Much of the surface to be covered here is greasy: exposed aromatic rings and aliphatic side chains, next to a loop of very small residues, with only a few polar or charged groups among them. A binder must bury the greasy parts with side chains of the right size, and must not leave polar groups without partners. The target is a type II secretion system protein from Loktanella sp. IMCC34160, possibly one domain of it. The binder is a nanobody, a single antibody domain that makes its contacts here through two loops, CDR2 and CDR3. Structures and outcomes alike are computed, not measured: the effect of each edit is inferred from how a structure prediction model rates the interface.

Target sequence: MVVALMPALIGAARGPQERLRALERAEFARSFFDQAEVLGAFAATEGTYEDRFHYTLAASDQPSAGPSRFDSLVALTRLDMTVEDQVYGGRDSFTRVIAHER

Starting nanobody: QVQLQESGGGTVQPGGSLKLSCSAAPELYSSAYAMGWFRQAPGQEREFVAGIVLLFGLAYYADSVKGRFTISRDNAMNAVYLQMNSVKAEDTAVYYCAALVELSRLTRPENYGYWGQGTQVTVSS

Structure prediction before any mutation:
């Protein structure tokens, strides 16, 4: 369960509808990351899902923290995503680091 | 079971362009996580060319075709396409469309449960 730092929208004094919209943006990003991780699809992209969520994705290699024989077997890719709700408003950024076979 | 059909193959000059199409049965298209293009030259293993994650339209490419080929989809037509630009002699192969119905690595041909019949692309002077 690694989710990028989300704005502190949950529990804020903005009312239930804004909390719902924030959860929708977060769930969109989570679904995207979960599928990309399993599929092995780590490429920069941009698009609009169902005329509502405009998203951008950046993918970058992460260097290892130090020398390790395991670094030659595993790569780390950082995915940085923005999600903008073009119907109800609101914009959030999400990050996930994915470990995968070289 | 449900079928995939490729079209658009043919002969093209080096540096030219060609567009391949793959039509999927509606039930297959709606159940697939991704669609992919693979190719096989004589005496070689089938290799990944490009894939598209259907839910998000996220495209992924083999390094050998990045910047030259573009994969796209049309959800209304249950179809995916491969636009091949700046083609080279080494692009000569039979091109196969495939559908990934179990969530797994999209670049591995053994993960795909459904395959088209293939369409020949020949790059010649």
């Amino acid at each position: 369960m690694v989710v990028a730092l989300m704005p502190a929208l949950i529990g804020a004094a903005r009312g239930p509808q804004e909390r719902l919209r924030a959860l929708e943006r977060a769930e969109f990003a989570r679904s995207f990351f979960d599928q990309a991780e399993v599929l092995g699809a780590f490429a920069a992209t941009e698009g609009t899902y169902e005329d509502r969520f405009h998203y951008t994705l950046a993918a970058s290699d992460q260097p290892s923290a130090g020398p390790s024989r395991f670094d030659s077997l595993v790569a780390l890719t950082r995915l940085d995503m923005t999600v903008e709700d073009q119907v109800y408003g609101g914009r959030d950024s999400f990050t996930r680091v994915i470990a995968h076979e070289r | 079971q449900v079928q995939l059909q490729e079209s658009g193959g043919g002969t093209v000059q080096p540096g030219g362009s060609l567009k391949l199409s793959c039509s999927a049965a509606p039930e297959l298209y709606s159940s697939a996580y991704a669609m992919g293009w693979f190719r096989q030259a004589p005496g070689q293993e089938r290799e990944f060319v490009a894939g598209i994650v259907l839910l998000f339209g996220l495209a992924y490419y083999a390094d050998s075709v990045k910047g030259r080929f573009t994969i796209s989809r049309d959800n209304a037509m249950n179809a995916v396409y491969l636009q091949m630009n700046s083609v080279k002699a080494e692009d000569t192969a039979v091109y196969y469309c495939a559908a990934l119905v179990e969530l797994s690595r999209l670049t591995r041909p053994e993960n795909y449960g459904y395959w088209g019949q293939g369409t020949q692309v020949t790059v010649s002077s």

Residues are numbered sequentially along each chain, not by an antibody scheme. On the target, the site combines helix residues Phe28, Ser31, Phe32, Gln35, Glu37, Val38 and Leu39, the loop from Gly40 to Ala44, and strand residues Thr45, Tyr49, Tyr55, His100 and Glu101. In the starting model, the binder's CDR2 places Phe56 among Phe28, Ser31, Phe32 and Gln35, while its CDR3 lays Leu103 and Leu106 against Leu39.

The first design makes p.Leu58Ala in CDR2, cutting a bulky aliphatic side chain to a methyl group. What does the smaller residue do?

Result: the edit is predicted to be very helpful, and it becomes the incumbent. Leu58 packs against the target's Phe32, Ala41 and Thr45; Ala58 keeps only Phe32. The neighbouring Ala59 gains a backbone hydrogen bond to Thr45, while the binder's Arg108 loses its salt bridge with Glu101. The smaller side chain may relieve crowding, though the contacts alone do not account for so large a gain.

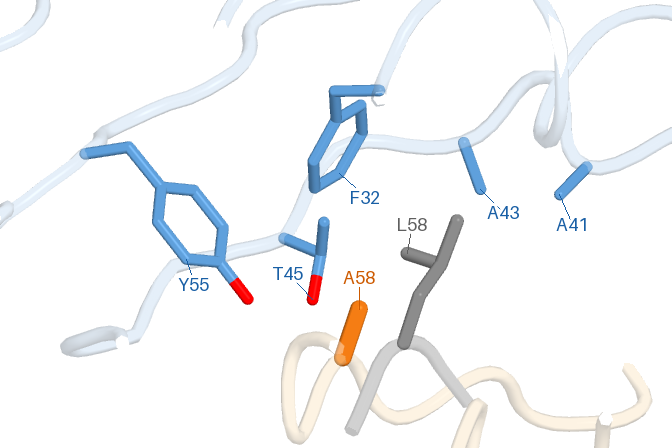
Close-up of p.Leu58Ala, with the old side chain gray, the new one orange and target residues Phe32, Ala41, Ala43, Thr45 and Tyr55 blue. In every panel, a dashed line is a polar contact in that particular model; a bond that most other predictions lack is treated as absent in the text.

The next design makes p.Leu103Val in CDR3, trading one aliphatic side chain for a shorter one. Is the difference noticeable?

Result: the edit is predicted to be harmful, and the incumbent stands. Leu103 touches Gln35, Val38 and Leu39 on the target, whereas Val103 reaches only Val38. The binder's Arg105 also loses its packing on Gly40. Valine is probably too short to cover the same greasy surface.

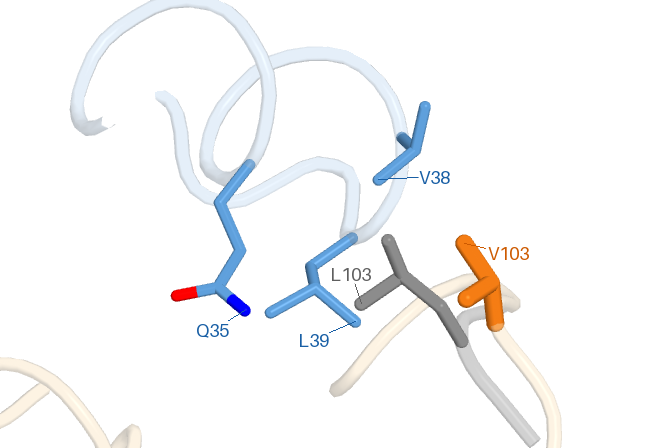
Close-up of p.Leu103Val, with target residues Gln35, Val38 and Leu39.

Now two CDR2 positions change together, p.Phe56Gln/p.Ala58Lys, bringing in an amide and a positive charge. Can this site accommodate them?

Result: the pair is predicted to destabilize the complex strongly, so the incumbent is kept. Phe56 had packed on Phe28, Ser31, Phe32 and Gln35, with a backbone hydrogen bond to Tyr55, and Ala58 had rested on Phe32. The model cannot place either new residue with confidence. Polar and charged groups plausibly suit these aromatic neighbours poorly, but the two edits cannot be judged separately.

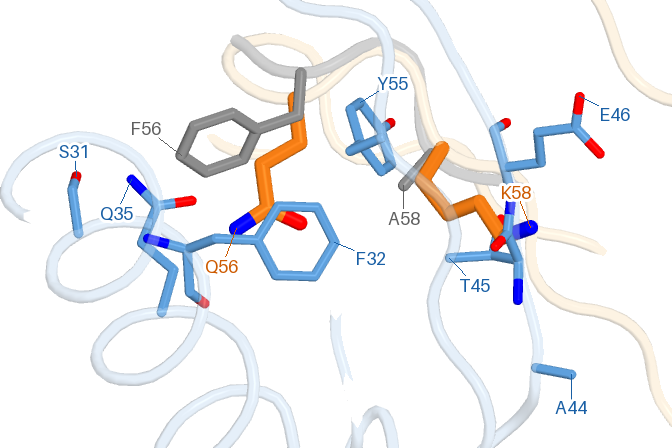
Close-up of p.Phe56Gln/p.Ala58Lys, the variant laid onto the earlier design's pose, with target residues Ser31, Phe32, Gln35, Ala44, Thr45, Glu46 and Tyr55.

Another CDR2 pair, p.Phe56Ala/p.Tyr60Gly, removes two aromatic rings at once. How much depends on them?

Result: predicted affinity falls sharply, and the incumbent remains. Before the edits, Phe56 holds the contacts just described and Tyr60 packs on Ala41, Ala43 and Thr45. Afterwards neither position has a reliable modelled placement. The likely cause is lost aromatic surface, with the blame left undivided between the two.

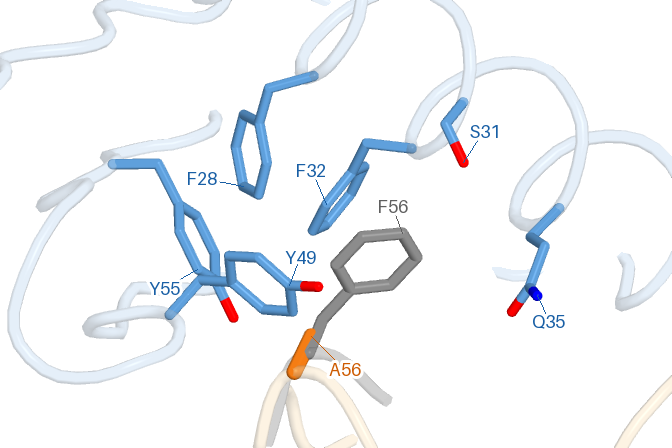
Close-up of p.Phe56Ala, the variant laid onto the earlier design's pose, with target residues Phe28, Ser31, Phe32, Gln35, Tyr49 and Tyr55.

What if the ring at position 56 stays but gains a hydroxyl, while CDR3 swaps a small polar residue for a greasy one, in p.Phe56Tyr/p.Ser104Ile?

Result: the modelled interaction gets weaker, and the incumbent is retained. Tyr56 still packs on Phe28 and Phe32 and keeps its backbone hydrogen bond to Tyr55; it adds packing on Tyr49 and Tyr55 but leaves Ser31 and Gln35. Position 104 only grazes Val38 and Leu39, before and after. Elsewhere, Tyr60 gains Phe42 and Arg105 gains a backbone pairing with Val38, but Ala58 loses Phe32 and Ala59 its hydrogen bond to Thr45. The added hydroxyl may sit less comfortably in greasy surroundings, though the paired edit leaves this open.

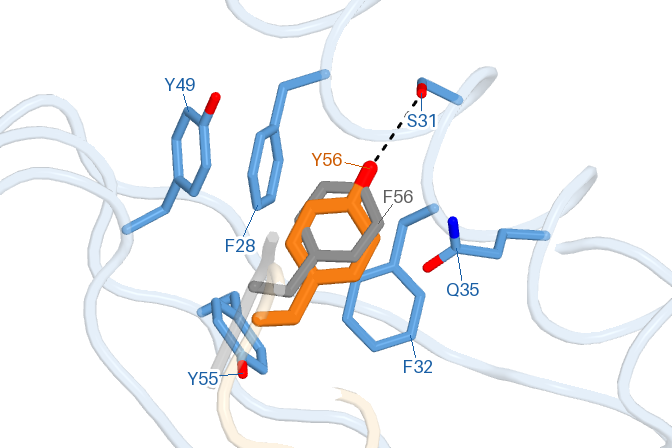
Close-up of p.Phe56Tyr, with target residues Phe28, Ser31, Phe32, Gln35, Tyr49 and Tyr55.

The following design is a single CDR3 edit, p.Arg105Ser, exchanging a long charged side chain for a tiny polar one. Does the length matter?

Result: the edit is predicted to be severely damaging, and the incumbent holds. Arg105 packs on Gly40; Ser105 merely brushes Val38 and Leu39. Leu55 shifts from Tyr49 to Gln35, and Leu106 gains Ala41. Serine is probably too small to cover the loop at Gly40, whatever the neighbours pick up.

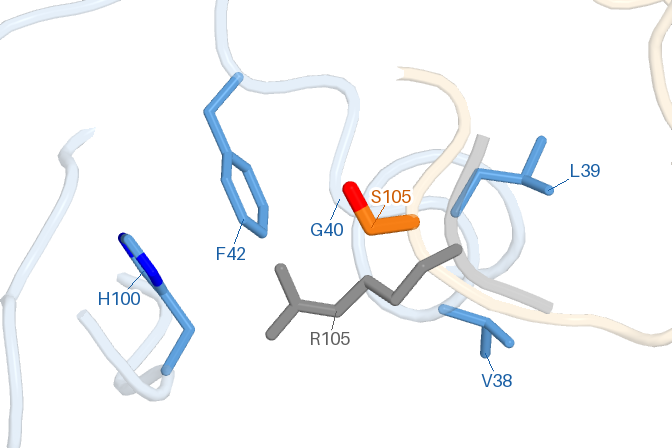
Close-up of p.Arg105Ser, with target residues Val38, Leu39, Gly40, Phe42 and His100.

Next, p.Phe56Met/p.Leu106Gln replaces a ring in CDR2 with a flexible greasy chain, and a greasy chain in CDR3 with an amide. Is the interface tolerant of both?

Result: the double edit is predicted to be very harmful and is not carried forward. Phe56 gives up its packing on Phe28, Ser31, Phe32 and Gln35, and Leu106 its packing on Leu39 and its backbone pairing with the same residue; no trustworthy placement replaces them. Methionine lacks the aromatic ring and glutamine is polar, so either could contribute.

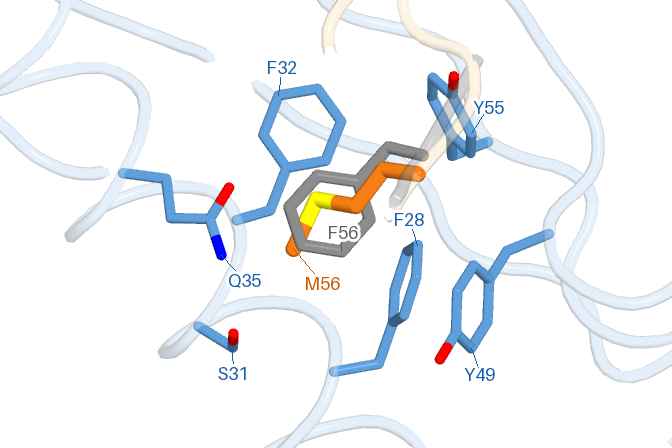
Close-up of p.Phe56Met, with target residues Phe28, Ser31, Phe32, Gln35, Tyr49 and Tyr55.

Then comes p.Leu55Asp/p.Arg105Tyr, which puts a negative charge in CDR2 and an aromatic ring in CDR3 in place of arginine. How do the two fare together?

Result: the pair is predicted to stabilize the complex, and this design becomes the incumbent. Tyr105 packs on Leu39, Gly40 and Phe42, where Arg105 reached only Gly40. Leu55 had packed on Tyr49; Asp55 just skims Gln35 and Tyr49. Leu106 also gains Ala41. The broad ring is a plausible source of the gain, but no design separates it from the aspartate.

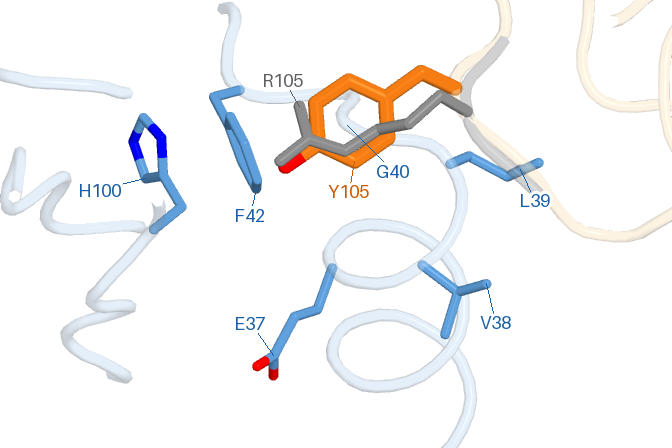
Close-up of p.Arg105Tyr, with target residues Glu37, Val38, Leu39, Gly40, Phe42 and His100.

With the incumbent changed, p.Leu103Val is put to it again in CDR3. Does the new background alter the answer?

Result: the edit is predicted to be strongly destabilizing, and the incumbent stays. Leu103 packs on Val38 and Leu39, and Val103 keeps only Val38. Tyr105 loses Phe42 and Leu106 loses Ala41. The shorter side chain again appears to fill less space, and its neighbours lose ground too.

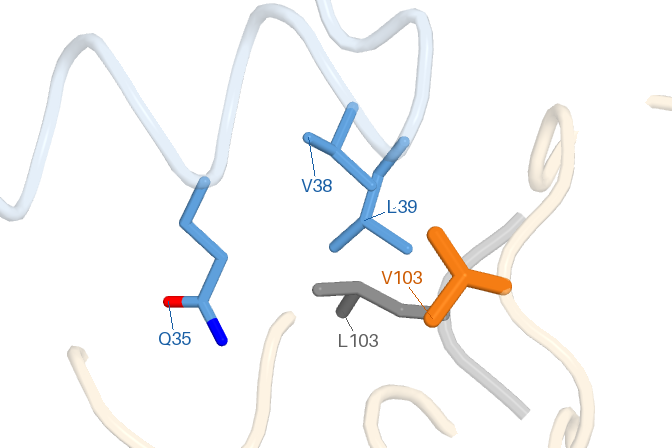
Close-up of p.Leu103Val, with target residues Gln35, Val38 and Leu39.

Two neighbouring CDR3 residues change next, in p.Tyr105Asn/p.Leu106Ile: a ring becomes a small amide, and leucine becomes its branched isomer. What follows?

Result: predicted affinity drops steeply, leaving the incumbent in place. Tyr105 had packed on Leu39, Gly40 and Phe42; Asn105 has only glancing contact with Val38, Leu39 and Gly40. Ile106 keeps the backbone pairing with Leu39 but loses the packing on Leu39 and Ala41. Losing the ring's greasy surface is a reasonable explanation, with the isoleucine's share unknown.

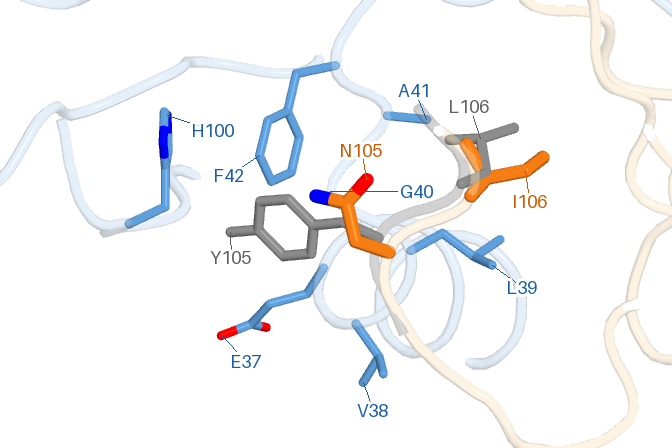
Close-up of p.Tyr105Asn/p.Leu106Ile, with target residues Glu37, Val38, Leu39, Gly40, Ala41, Phe42 and His100.

Glutamine returns to CDR2 with a different partner in CDR3, as p.Phe56Gln/p.Ser104Leu. Can a hydrogen bond stand in for a ring?

Result: the modelled interaction gets weaker, and the incumbent is unchanged. In this background Phe56 packs on Phe28, Ser31, Phe32, Gln35, Tyr49 and Tyr55. Gln56 packs only on Phe32, though it gains a hydrogen bond to Gln35 and keeps the backbone one to Tyr55. Leu104 touches Val38 and Leu39 as lightly as serine did. One polar contact probably does not repay the lost aromatic packing, but the edits are not tested apart.

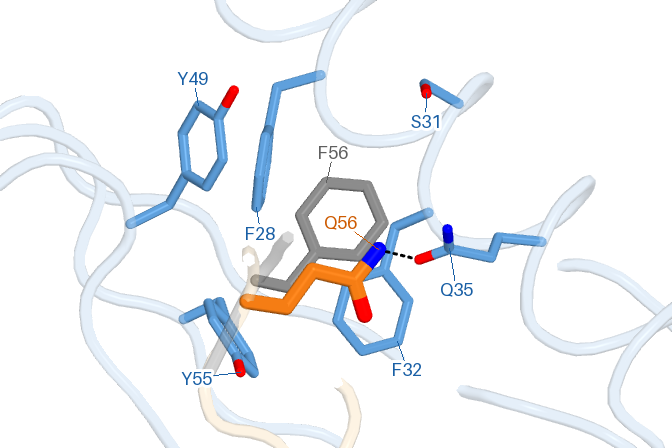
Close-up of p.Phe56Gln, with target residues Phe28, Ser31, Phe32, Gln35, Tyr49 and Tyr55.

The next design, p.Phe56Glu/p.Tyr105Arg, places a negative charge in CDR2 and restores arginine in CDR3. Do charges find a use here?

Result: the combination is predicted to be highly damaging and is dropped. Glu56 keeps Phe28, Phe32 and Tyr55, gains a hydrogen bond to Gln35 and retains the backbone bond to Tyr55, but loses Ser31 and Tyr49. Arg105 covers only Gly40, without Leu39 or Phe42. Val53 also leaves Leu39, and Leu106 leaves Ala41. Setting charge against greasy surface is a likely cost, not assignable to one edit.

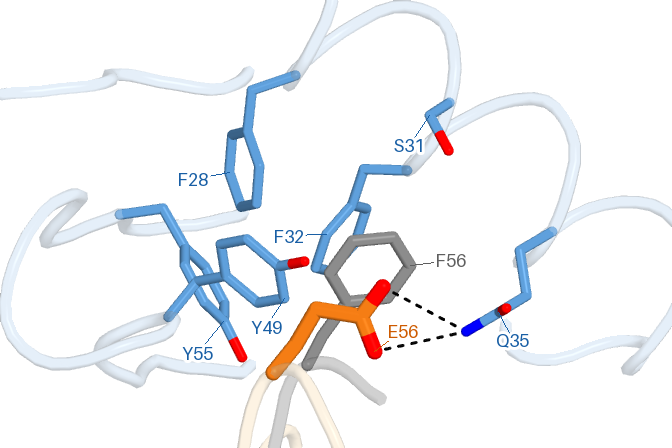
Close-up of p.Phe56Glu, with target residues Phe28, Ser31, Phe32, Gln35, Tyr49 and Tyr55.

Isoleucine is tried again in CDR3, now beside a slightly larger polar residue, in p.Ser104Asn/p.Leu106Ile. Is this pairing any different?

Result: the pair is predicted to be harmful, and the incumbent persists. Asn104 skirts Val38 and Leu39 much as serine did. Ile106 holds its packing on Leu39 and the backbone pairing there, but loses Ala41. Isoleucine's different shape may fit less well, though asparagine's part cannot be excluded.

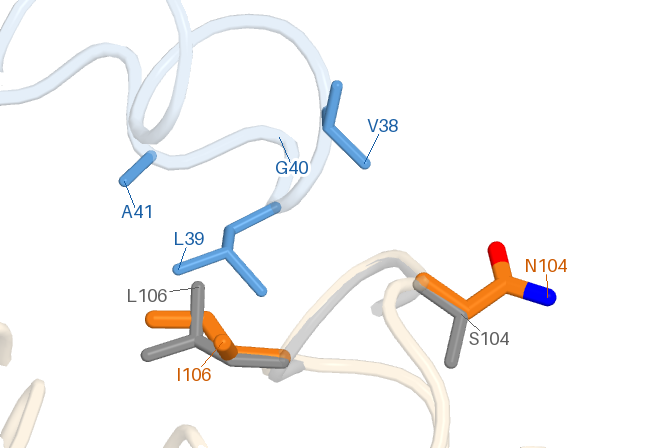
Close-up of p.Leu106Ile/p.Ser104Asn, with target residues Val38, Leu39, Gly40 and Ala41.

Position 106 is then edited alone: p.Leu106Phe gives CDR3 a larger, aromatic side chain. Is there room?

Result: the edit is predicted to be advantageous, and the design takes over as the incumbent. Phe106 keeps the backbone pairing with Leu39 and the packing on Leu39 and Ala41, and adds Gly40. A flat ring beside such small residues probably buries more greasy surface.

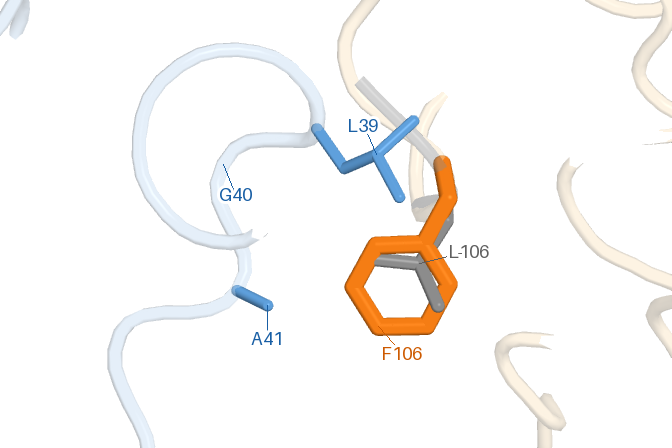
Close-up of p.Leu106Phe, with target residues Leu39, Gly40 and Ala41.

In CDR2, p.Ala59Lys adds a long, positively charged side chain. Does the interface register it?

Result: the edit is predicted to be harmless, neither gaining nor losing, so the incumbent stays. The backbone hydrogen bond to Thr45 is there with alanine and with lysine. Since the backbone makes this contact, the change of side chain can plausibly leave it alone.

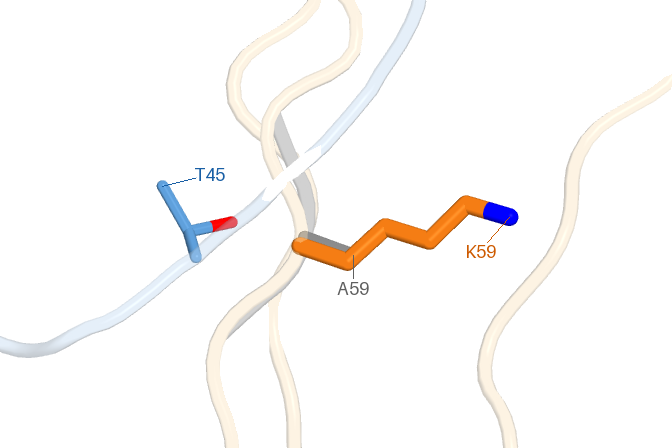
Close-up of p.Ala59Lys, with target residue Thr45.

Finally, the lysine is combined with a familiar CDR3 edit, in p.Ala59Lys/p.Leu103Val. Does the shorter side chain matter in this background?

Result: the pair is predicted to be tolerated, with no real change, and the incumbent is not replaced. Lys59 keeps the backbone bond to Thr45. Val103 retains Val38 but loses Leu39; Ala58 loses Tyr55, and Phe106 loses Leu39. The contacts do not explain why these losses cost so little here.

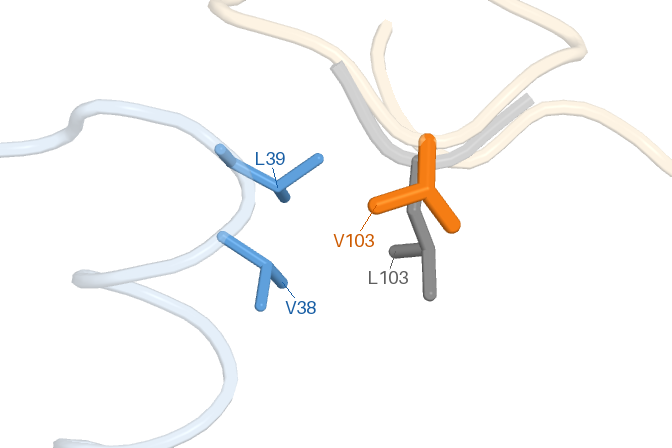
Close-up of p.Leu103Val, with target residues Val38 and Leu39.

The best design overall is therefore the one carrying p.Leu55Asp/p.Leu58Ala/p.Arg105Tyr/p.Leu106Phe, predicted to be far better than the start.

Final nanobody: QVQLQESGGGTVQPGGSLKLSCSAAPELYSSAYAMGWFRQAPGQEREFVAGIVLDFGAAYYADSVKGRFTISRDNAMNAVYLQMNSVKAEDTAVYYCAALVELSYFTRPENYGYWGQGTQVTVSS

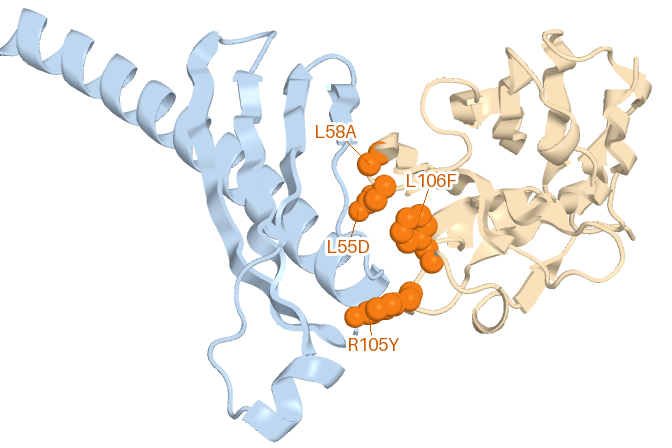
The whole final complex, target pale blue and binder pale orange, with the side chains that differ from the start as orange spheres.

What, then, does this target want from a binder? The predictions favor a phenylalanine at position 56, set among Phe28, Phe32, Gln35 and Tyr49: alanine, methionine, tyrosine, glutamine and glutamate all lose there, though always alongside a second edit. They favor a small residue at 58, where alanine alone brings a large gain. At 105 they favor a broad side chain over Leu39, Gly40 and Phe42: serine alone is very damaging, and tyrosine does well, though it arrives with Asp55. At 106 they favor phenylalanine, which helps by itself against Leu39, Gly40 and Ala41. Leucine at 103 is the safer choice, yet valine's cost depends on the background. Position 59 accepts lysine, and its backbone bond to Thr45 persists. Tyr60 packs on Ala41, Ala43 and Thr45, but its own importance is untested. What to avoid is shrinking the side chain at 105 and, more tentatively, putting polar or charged groups at 56. Nor does the salt bridge to Glu101 seem essential, since it vanishes in a design predicted to be much better.